Interviewer: The target is a Dabb family protein from Nocardioides: MSNDRVLRHVILFRLHEGADADRALELLRSFRPPGTLKWVIERSVDERKGVVIVEDSTFVDEAALDAFRVSPDHAEAVAFMRDNADWTVGDWWE

The starting binder is an antibody Fv: VH: QVQLVQSGAEVKKPGASVKVSCKASGYTSPYAEVHWVRQAPGQGLEWMGRIYPDNGITKYAPRLQDRVTMTRDTSTSTVYMELSSLRSEDTAVYYCARQEYSPSGSKFVWGQGTTVTVSS VL: DVVMTQSPLSLPVTLGQPASISCKSSQSFLYAGANTYINWFQQRPGQSPRRLIYKASTRASGVPDRFSGSGSGTDFTLKISRVEAEDVGVYYCMQYLATPSTFGQGTRLEIK

Modelled complex:
């Protein structure tokens, strides 16, 4: 029983001091996961608590997001962000 | 309901470039990905790369990435594949294929193909 | 690159009999226990391909129910329960999670 809801997947990456924001944007923009209805990677205009990069994505279903989490094509971006940022994830059905 | 119409056949000399167009018509989703796939005579399918028409993000097969460029024109719902430094082994039928996503299913539509012949 | 290996490459089938095509990947596609992004395409003589199956087992719209897909991990199968004359053509599996996306070599189905 398929439904008409999609899965929103939003990440706020707070970069560590001195981290290369342009490189982070480049890596996150270099791979768009299959099954995405939206894939927006932007630097936040609000930087009162440091440099923040927003990953604002929408996945067609949960299986698409699960596939993204394990994709080898995303591994370089994951490694960079693990070393250079903390993040918070918001997922909800829409 | 989406249909893909590709540009016509091309004959090229080695060393030239070719640019193939793929226009989407009918009802289309803004959230799609377009693949380019080629098929040499009597051979199977080879994936060349993909482009997301809404934001232009591309990914190319590593074997081709130095010679292939994919672009789009959102105002005409058209994507392009350009292959440079052509060789005889690039002789093939070039297909675009468009995947559209929805929670209730997926549409996947192929263009009619564009024959590119590379000969001296 | 993930290699997709199809067998058999040539499949003569008696009209009305079942057919089965195997596709094996060089790398596992298990994601939270769910099936993977594996497509099956049919290419009739002189035509563009069309998709039969996506996500390993989901039949595309308009595809007859005699076509079914199954499998997980590294082993995937396309089955035709009763082959009809219109089923003549070449069948390809494809993975598109890893880059580059890759196709199997193709299985030519013929009526004998």
């Amino acid at each position: 029983m398929s439904n008409d809801r999609v899965l929103r997947h939003v990440i706020l990456f707070r970069l560590h001091e001195g981290a290369d924001a342009d490189r982070a944007l480049e890596l996150l923009r270099s791979f768009r996961p299959p099954g995405t209805l939206k894939w927006v990677i932007e630097r936040s205009v609000d930087e009162r608590k440091g440099v923040v990069i927003v990953e604002d994505s929408t996945f067609v279903d949960e299986a698409a997001l699960d596939a993204f989490r394990v994709s080898p094509d995303h591994a370089e971006a994951v490694a960079f962000m693990r070393d250079n940022a903390d993040w918070t994830v918001g997922d909800w059905w829409e | 309901q989406v249909q893909l119409v590709q540009s016509g056949a091309e004959v090229k000399k080695p060393g030239a470039s070719v640019k193939v167009s793929c226009k989407a018509s009918g009802y289309t989703s803004p959230y799609a990905e377009v693949h380019w796939v080629r098929q040499a005579p009597g051979q199977g399918l080879e994936w060349m790369g993909r482009i997301y028409p809404d934001n232009g993000i591309t990914k190319y097969a590593p074997r081709l990435q130095d010679r292939v460029t994919m672009t789009r024109d959102t105002s005409t719902s058209t994507v392009y594949m350009e292959l440079s430094s052509l060789r005889s082994e690039d002789t093939a039928v070039y297909y675009c294929a468009r995947q559209e996503y929805s929670p209730s299913g997926s549409k996947f539509v192929w263009g009619q193909g564009t024959t590119v012949t590379v000969s001296s | 690159d993930v290699v997709m290996t199809q067998s058999p490459l040539s499949l003569p089938v008696t009209l009305g009999q079942p057919a089965s095509i195997s596709c094996k990947s060089s790398q596992s596609f298990l994601y939270a226990g769910a099936n993977t992004y594996i497509n099956w395409f049919q290419q009739r003589p002189g035509q563009s391909p069309r998709r039969l199956i996506y996500k390993a087992s989901t039949r595309a719209s308009g595809v007859p129910d005699r076509f079914s897909g199954s499998g997980s991990g590294t082993d995937f199968t396309l089955k035709i329960s009763r082959v009809e004359a219109e089923d003549v053509g070449v069948y390809y599996c494809m993975q598109y999670l890893a880059t580059p996306s890759t196709f199997g070599q193709g299985t030519r189905l013929e009526i004998k």

Where do they meet?

Designer: The heavy chain, HC, covers the target's Arg32 loop and nearby Leu37. The light chain, LC, meets Pro34 in that loop and a largely helical stretch from Asp61 to Asp73. Numbering is sequential along each chain. All structures and binding effects here are computed, not measured.

Interviewer: What does HC Tyr31→Phe/LC Tyr37→Asp do to binding?

Designer: HC Tyr31 rests on target Leu37, and LC Tyr37 on target Pro34 and Ala64. Predicted binding is far weaker than for the parent, our best design so far, and no reliable pose emerges. A charge against nonpolar residues may be costly, but the swaps aren't separated.

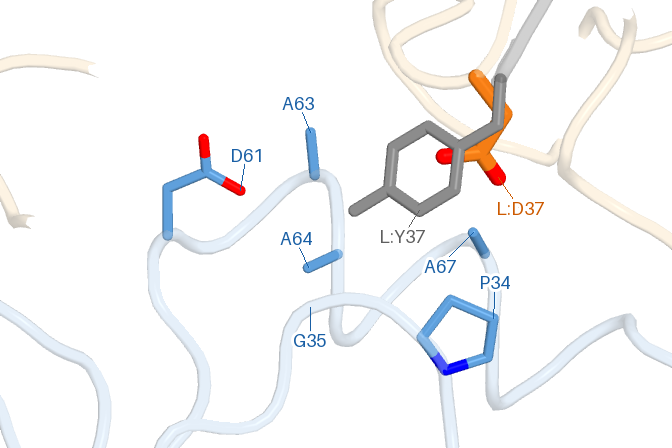
LC Tyr37→Asp near target Pro34 and Ala64, with the old side chain gray, the new orange and the target blue. The close-ups each come from a single predicted structure, whose polar contacts are dashed; the discussion ignores those that don't recur across predictions.

Interviewer: Is HC Tyr31→Leu/HC Tyr52→Glu an upgrade?

Designer: HC Tyr31 touches target Leu37, while HC Tyr52 lies against target Arg32 and hydrogen-bonds to the backbone of Arg32 and Pro33. No, it's a large predicted downgrade, without a dependable pose. Losing the ring against Arg32 is one plausible cause.

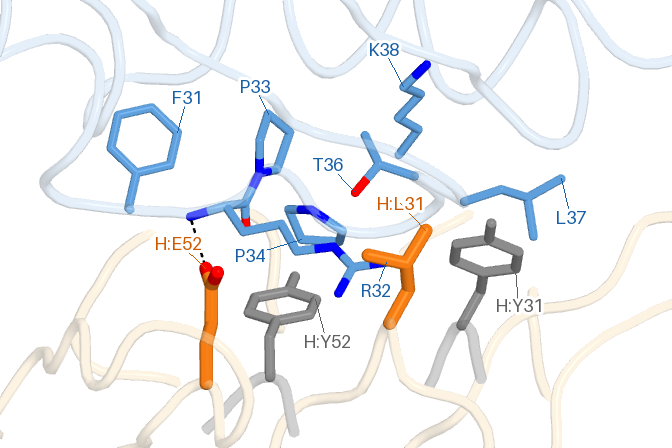
HC Tyr31→Leu/HC Tyr52→Glu near target Arg32, Pro33 and Leu37.

Interviewer: Is HC Asp54→Ser an improvement over the parent?

Designer: The aspartate forms a salt bridge with target Arg32. No, the prediction is a big step backward. The pose is uncertain, but neutral serine cannot replace that charge pair, so the bridge probably matters greatly.

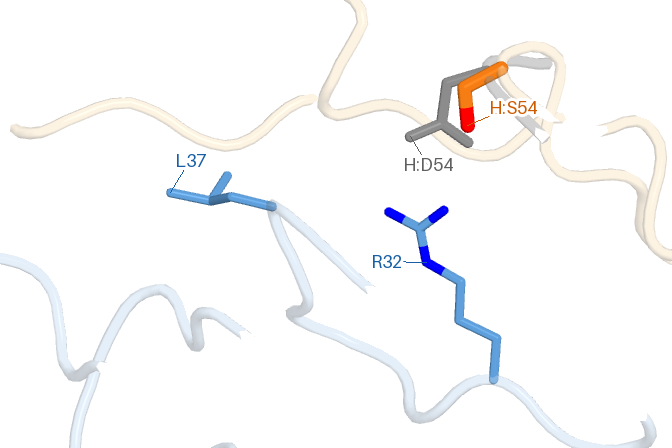
HC Asp54→Ser, laid onto the parent's pose, near target Arg32 and Leu37.

Interviewer: What does HC Ser104→Thr do?

Designer: The serine only grazes target Asn3. Predicted binding holds steady, so the parent stays. Threonine finds no lasting contact, suggesting its extra methyl has nothing to rest on.

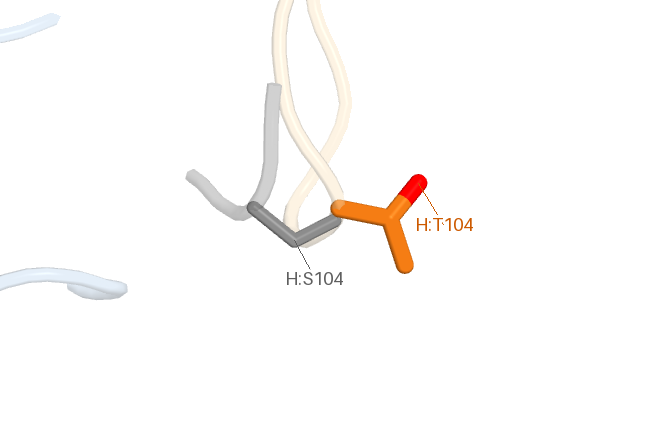
HC Ser104→Thr, with the parent laid onto the new pose and no target residue close enough to draw.

Interviewer: Is LC Tyr96→Trp an upgrade?

Designer: The tyrosine sits against target Pro34. No, it's more of a predicted sidegrade, and isn't kept. Tryptophan also reaches target Gly35, but apparently the smaller ring already does the useful work.

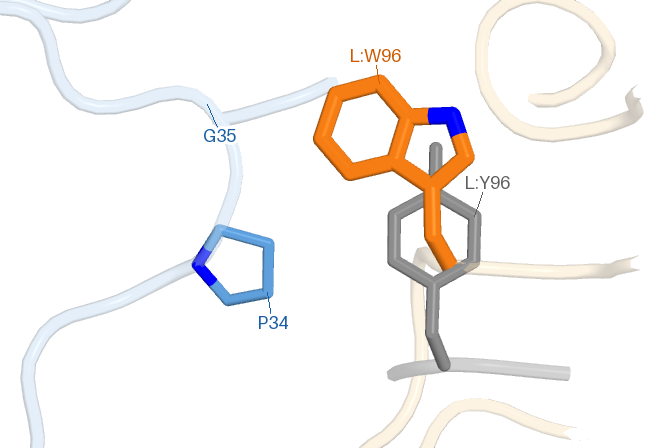
LC Tyr96→Trp beside target Pro34 and Gly35.

Interviewer: Does the HC Tyr52→Lys candidate improve on the parent?

Designer: This replaces the ring against target Arg32 and its backbone hydrogen bonds. No, modelled binding falls sharply, leaving no trustworthy pose. Flexible lysine probably substitutes poorly for a flat ring, and its charge may repel the arginine.

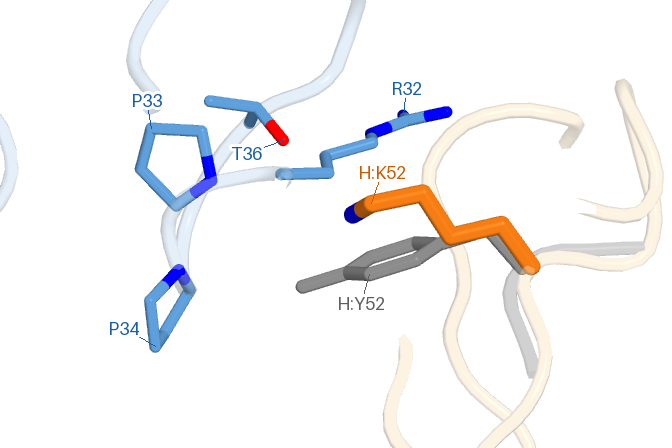
HC Tyr52→Lys, laid onto the parent's pose, near target Arg32 and Pro33.

Interviewer: How does LC Tyr31→Trp affect binding?

Designer: That tyrosine leans on target Val70. Nothing notable changes in predicted binding, and the parent stands. Tryptophan meets the same valine, which may be too small to reward a wider ring.

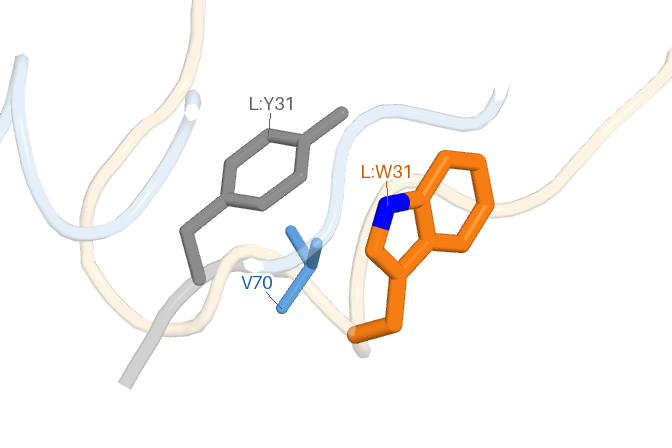
LC Tyr31→Trp beside target Val70, with the parent laid onto the new pose.

Interviewer: Is HC Tyr52→Arg/HC Thr58→Tyr an upgrade?

Designer: HC Tyr52 holds the target's Arg32 loop, while HC Thr58 just brushes target Ser30. No, it's a severe computed downgrade, with no settled pose. Setting arginine against arginine may be unfavorable, though the bulkier residue at HC 58 could contribute.

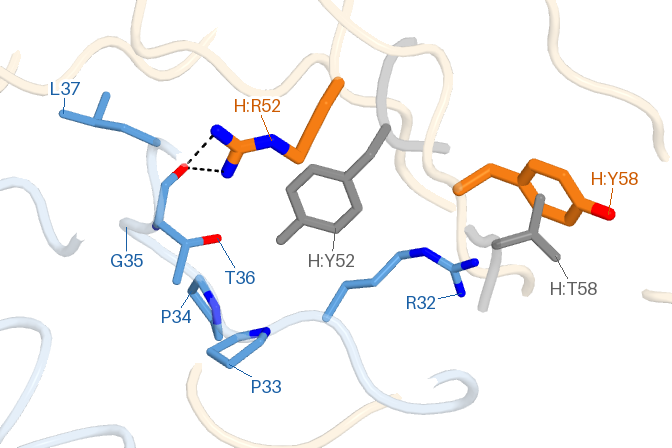
HC Tyr52→Arg/HC Thr58→Tyr near target Arg32, Pro33 and Pro34.

Interviewer: Is HC Asn55→Pro/LC Tyr37→Arg an improvement?

Designer: The asparagine hydrogen-bonds to target Arg32 and the Trp39 backbone, and the tyrosine covers target Pro34 and Ala64. No, it's predicted to be far worse, and the pose is unresolved. Proline lacks those hydrogen-bonding groups and may distort the loop, while arginine brings charge to a nonpolar patch. Either could be responsible.

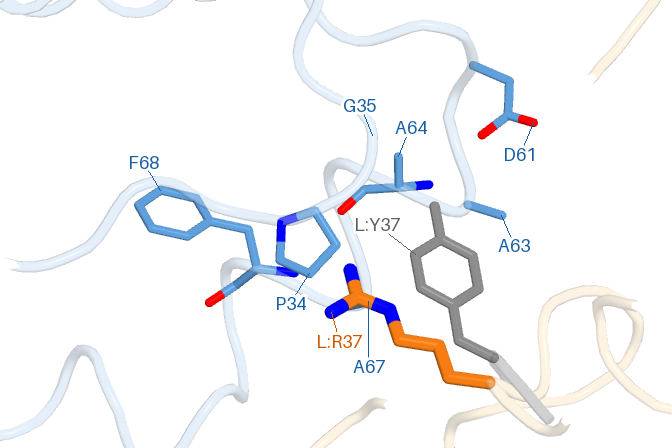
LC Tyr37→Arg, laid onto the parent's pose, near target Pro34, Ala64 and Ala67.

Interviewer: What does HC Tyr52→Asn/LC Tyr37→His do to binding?

Designer: These tyrosines meet the same target loop, at Arg32 and Pro34 respectively. Expected binding weakens greatly. There's no credible pose to inspect, but smaller, more polar side chains may cover that loop poorly.

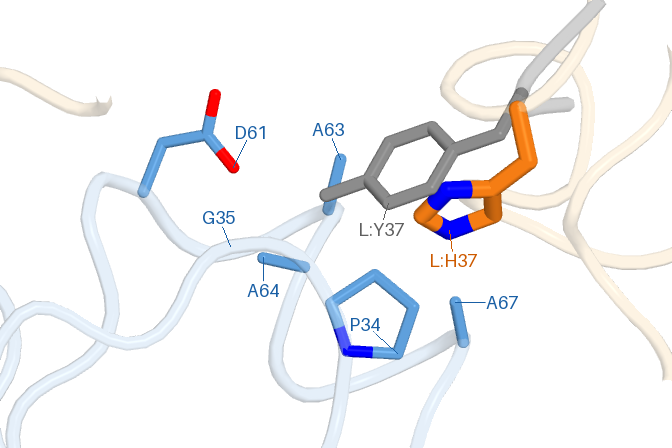
LC Tyr37→His, laid onto the parent's pose, near target Pro34 and Ala64.

Interviewer: Is LC Tyr31→Phe an upgrade?

Designer: This is the ring on target Val70 again. No, it's a modelled sidegrade, so the parent remains. Phenylalanine keeps the contact, and since all three aromatics perform alike, the hydroxyl looks dispensable.

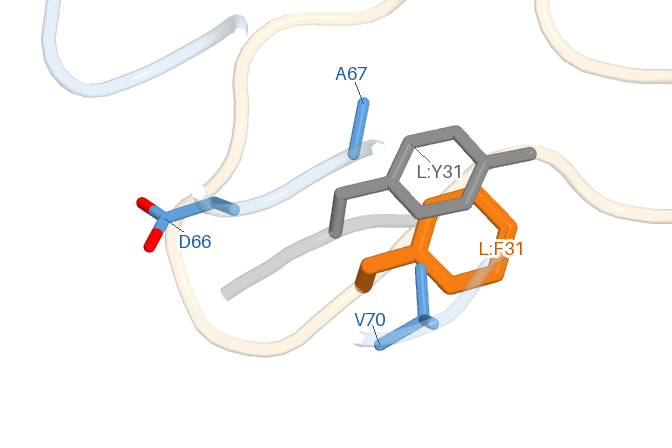
LC Tyr31→Phe near target Asp66, Ala67 and Val70.

Interviewer: Is HC Tyr52→Trp/LC Tyr37→Phe an improvement over the parent?

Designer: The HC tyrosine engages target Arg32 and Pro33, the LC one target Pro34 and Ala64. Yes, it's a predicted improvement and becomes the parent. Tryptophan lies against Arg32 without tyrosine's backbone hydrogen bonds, and HC Arg50 loses its bond to the Arg32 backbone too. Phenylalanine contacts target Pro34 and Ala67. Better aromatic packing may outweigh those losses, though this pair alone can't show which swap helps.

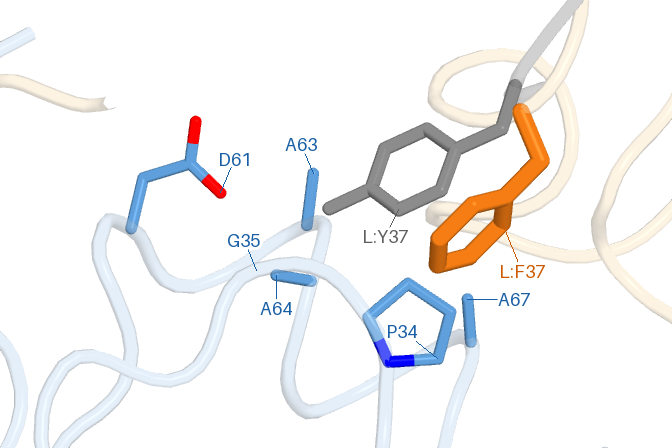
LC Tyr37→Phe near target Pro34, Ala64 and Ala67.

Interviewer: What does HC Tyr31→Asn do to binding?

Designer: The tyrosine rests on target Leu37. The swap strengthens predicted binding and is carried forward. Asparagine still touches Leu37, HC Trp52 gains a hydrogen bond to the target's Arg32 backbone, and HC Tyr101 picks up target Pro34. However, Tyr101 loses its contact with target Val60 and its bond to the Gly35 backbone, and HC Asn55 loses its bond to Arg32. The smaller residue may let the loops resettle, but these mixed changes don't clearly explain the gain.

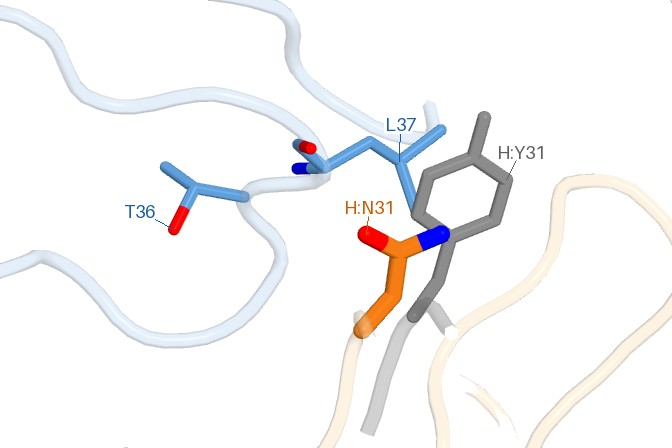
HC Tyr31→Asn beside target Thr36 and Leu37.

Interviewer: Is HC Lys59→Trp/LC Gly33→Val an upgrade?

Designer: The lysine lies against target Phe31, and the glycine skims target Ala63 and Ala67. No, it's a predicted downgrade and is dropped. Tryptophan only grazes target Ser30 and Asp73. Valine presses on target Ala63, Asp66 and Ala67, and HC Pro103 gains target Val60, but LC Tyr31 leaves target Val70. The lost packing may be worth more than the new contacts.

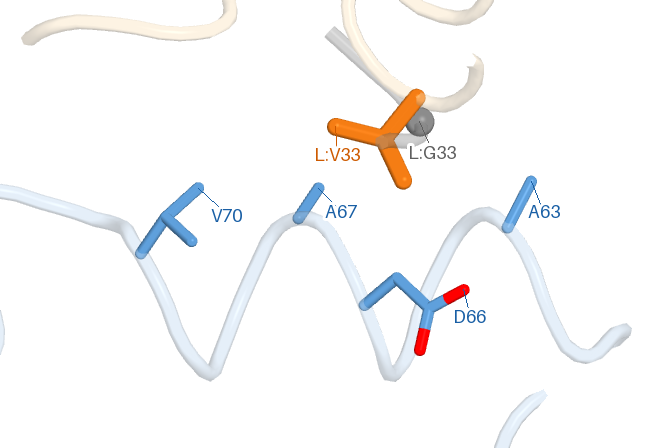
LC Gly33→Val near target Ala63, Asp66 and Ala67.

Interviewer: Does LC Leu97→Phe improve on the parent?

Designer: In this parent, the leucine makes only glancing contact with target Ala67, Ser71, Pro72 and Asp73. Yes, computed binding improves, and the swap is kept. Phenylalanine settles against target Ala67, Val70, Ser71 and Pro72, probably covering a mostly nonpolar surface that leucine scarcely reaches.

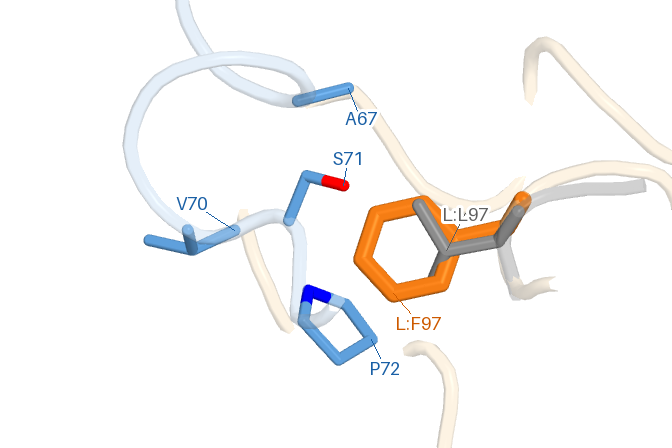
LC Leu97→Phe near target Ala67, Val70, Ser71 and Pro72.

Interviewer: What does HC Tyr101→Pro/LC Thr99→Glu do?

Designer: The tyrosine covers target Pro34 and Gly35, and the threonine hydrogen-bonds to target Asp73 through both backbone and side chain. Predicted binding weakens drastically, with no reliable pose. Proline removes the aromatic surface and glutamate may repel Asp73, so either swap could hurt.

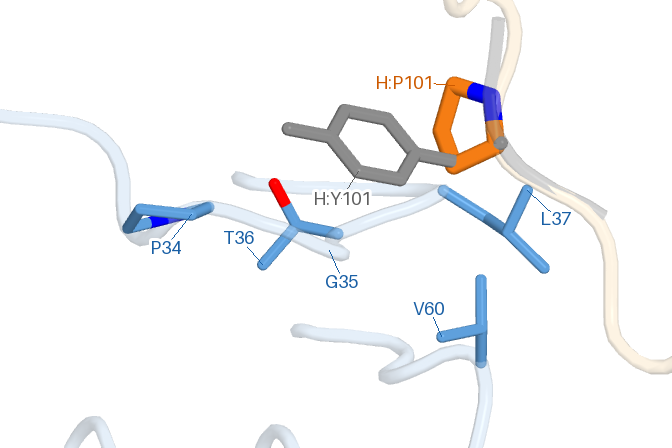
HC Tyr101→Pro near target Pro34, Gly35 and Val60.

Interviewer: Is LC Phe37→Tyr an upgrade?

Designer: The phenylalanine touches target Pro34 and Ala67. No, it's a predicted sidegrade, so phenylalanine stays. Tyrosine makes the same contacts. That suggests HC Trp52 supplies the gain in the earlier pair, although the parent has changed since.

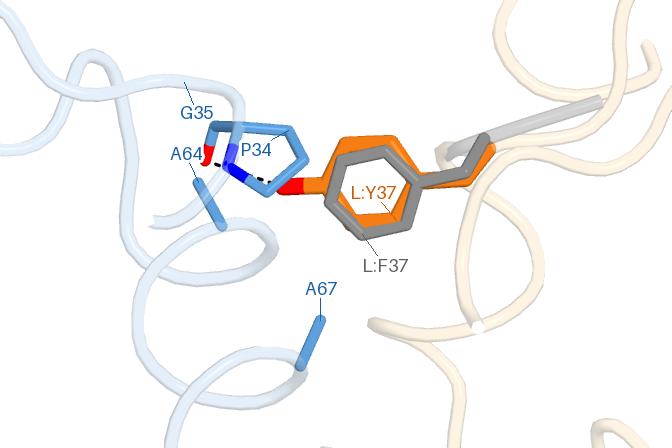
LC Phe37→Tyr near target Pro34 and Ala67.

Interviewer: Which candidate is best overall?

Designer: The one carrying HC Tyr31→Asn/HC Tyr52→Trp/LC Tyr37→Phe/LC Leu97→Phe. Its interface is modelled with confidence, and its predicted binding is far better than the starting design's.

Its sequence is: VH: QVQLVQSGAEVKKPGASVKVSCKASGYTSPNAEVHWVRQAPGQGLEWMGRIWPDNGITKYAPRLQDRVTMTRDTSTSTVYMELSSLRSEDTAVYYCARQEYSPSGSKFVWGQGTTVTVSS VL: DVVMTQSPLSLPVTLGQPASISCKSSQSFLYAGANTFINWFQQRPGQSPRRLIYKASTRASGVPDRFSGSGSGTDFTLKISRVEAEDVGVYYCMQYFATPSTFGQGTRLEIK

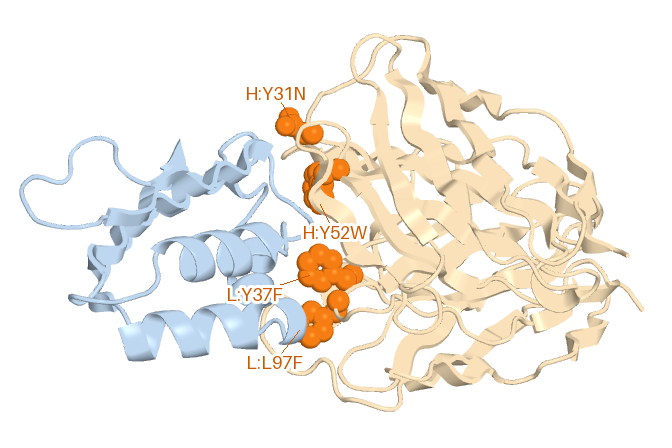
The whole final complex, with the target pale blue, the binder pale orange and side chains that differ from the start as orange spheres.

Interviewer: What does this target want from a binder?

Designer: The predictions favor holding target Arg32 with aspartate at HC 54 and an aromatic ring, probably best tryptophan, at HC 52. They prefer phenylalanine to leucine at LC 97, against the target's Ala67 to Pro72 surface, and asparagine to tyrosine at HC 31, beside target Leu37.

Rings at LC 37, LC 96 and HC 101 surround target Pro34, and another at LC 31 meets target Val70. Those three LC positions each accept more than one aromatic. The best model also keeps LC Thr99 bonded to target Asp73 and an untested salt bridge from LC Lys55 to target Asp61.

The predictions argue most directly against serine at HC 54 and lysine at HC 52. From paired swaps, and so less certainly, they also discourage other charged or small polar residues at HC 52, charge at LC 37, proline at HC 55 or HC 101, added bulk at HC 59 with LC 33, and an acid facing target Asp73.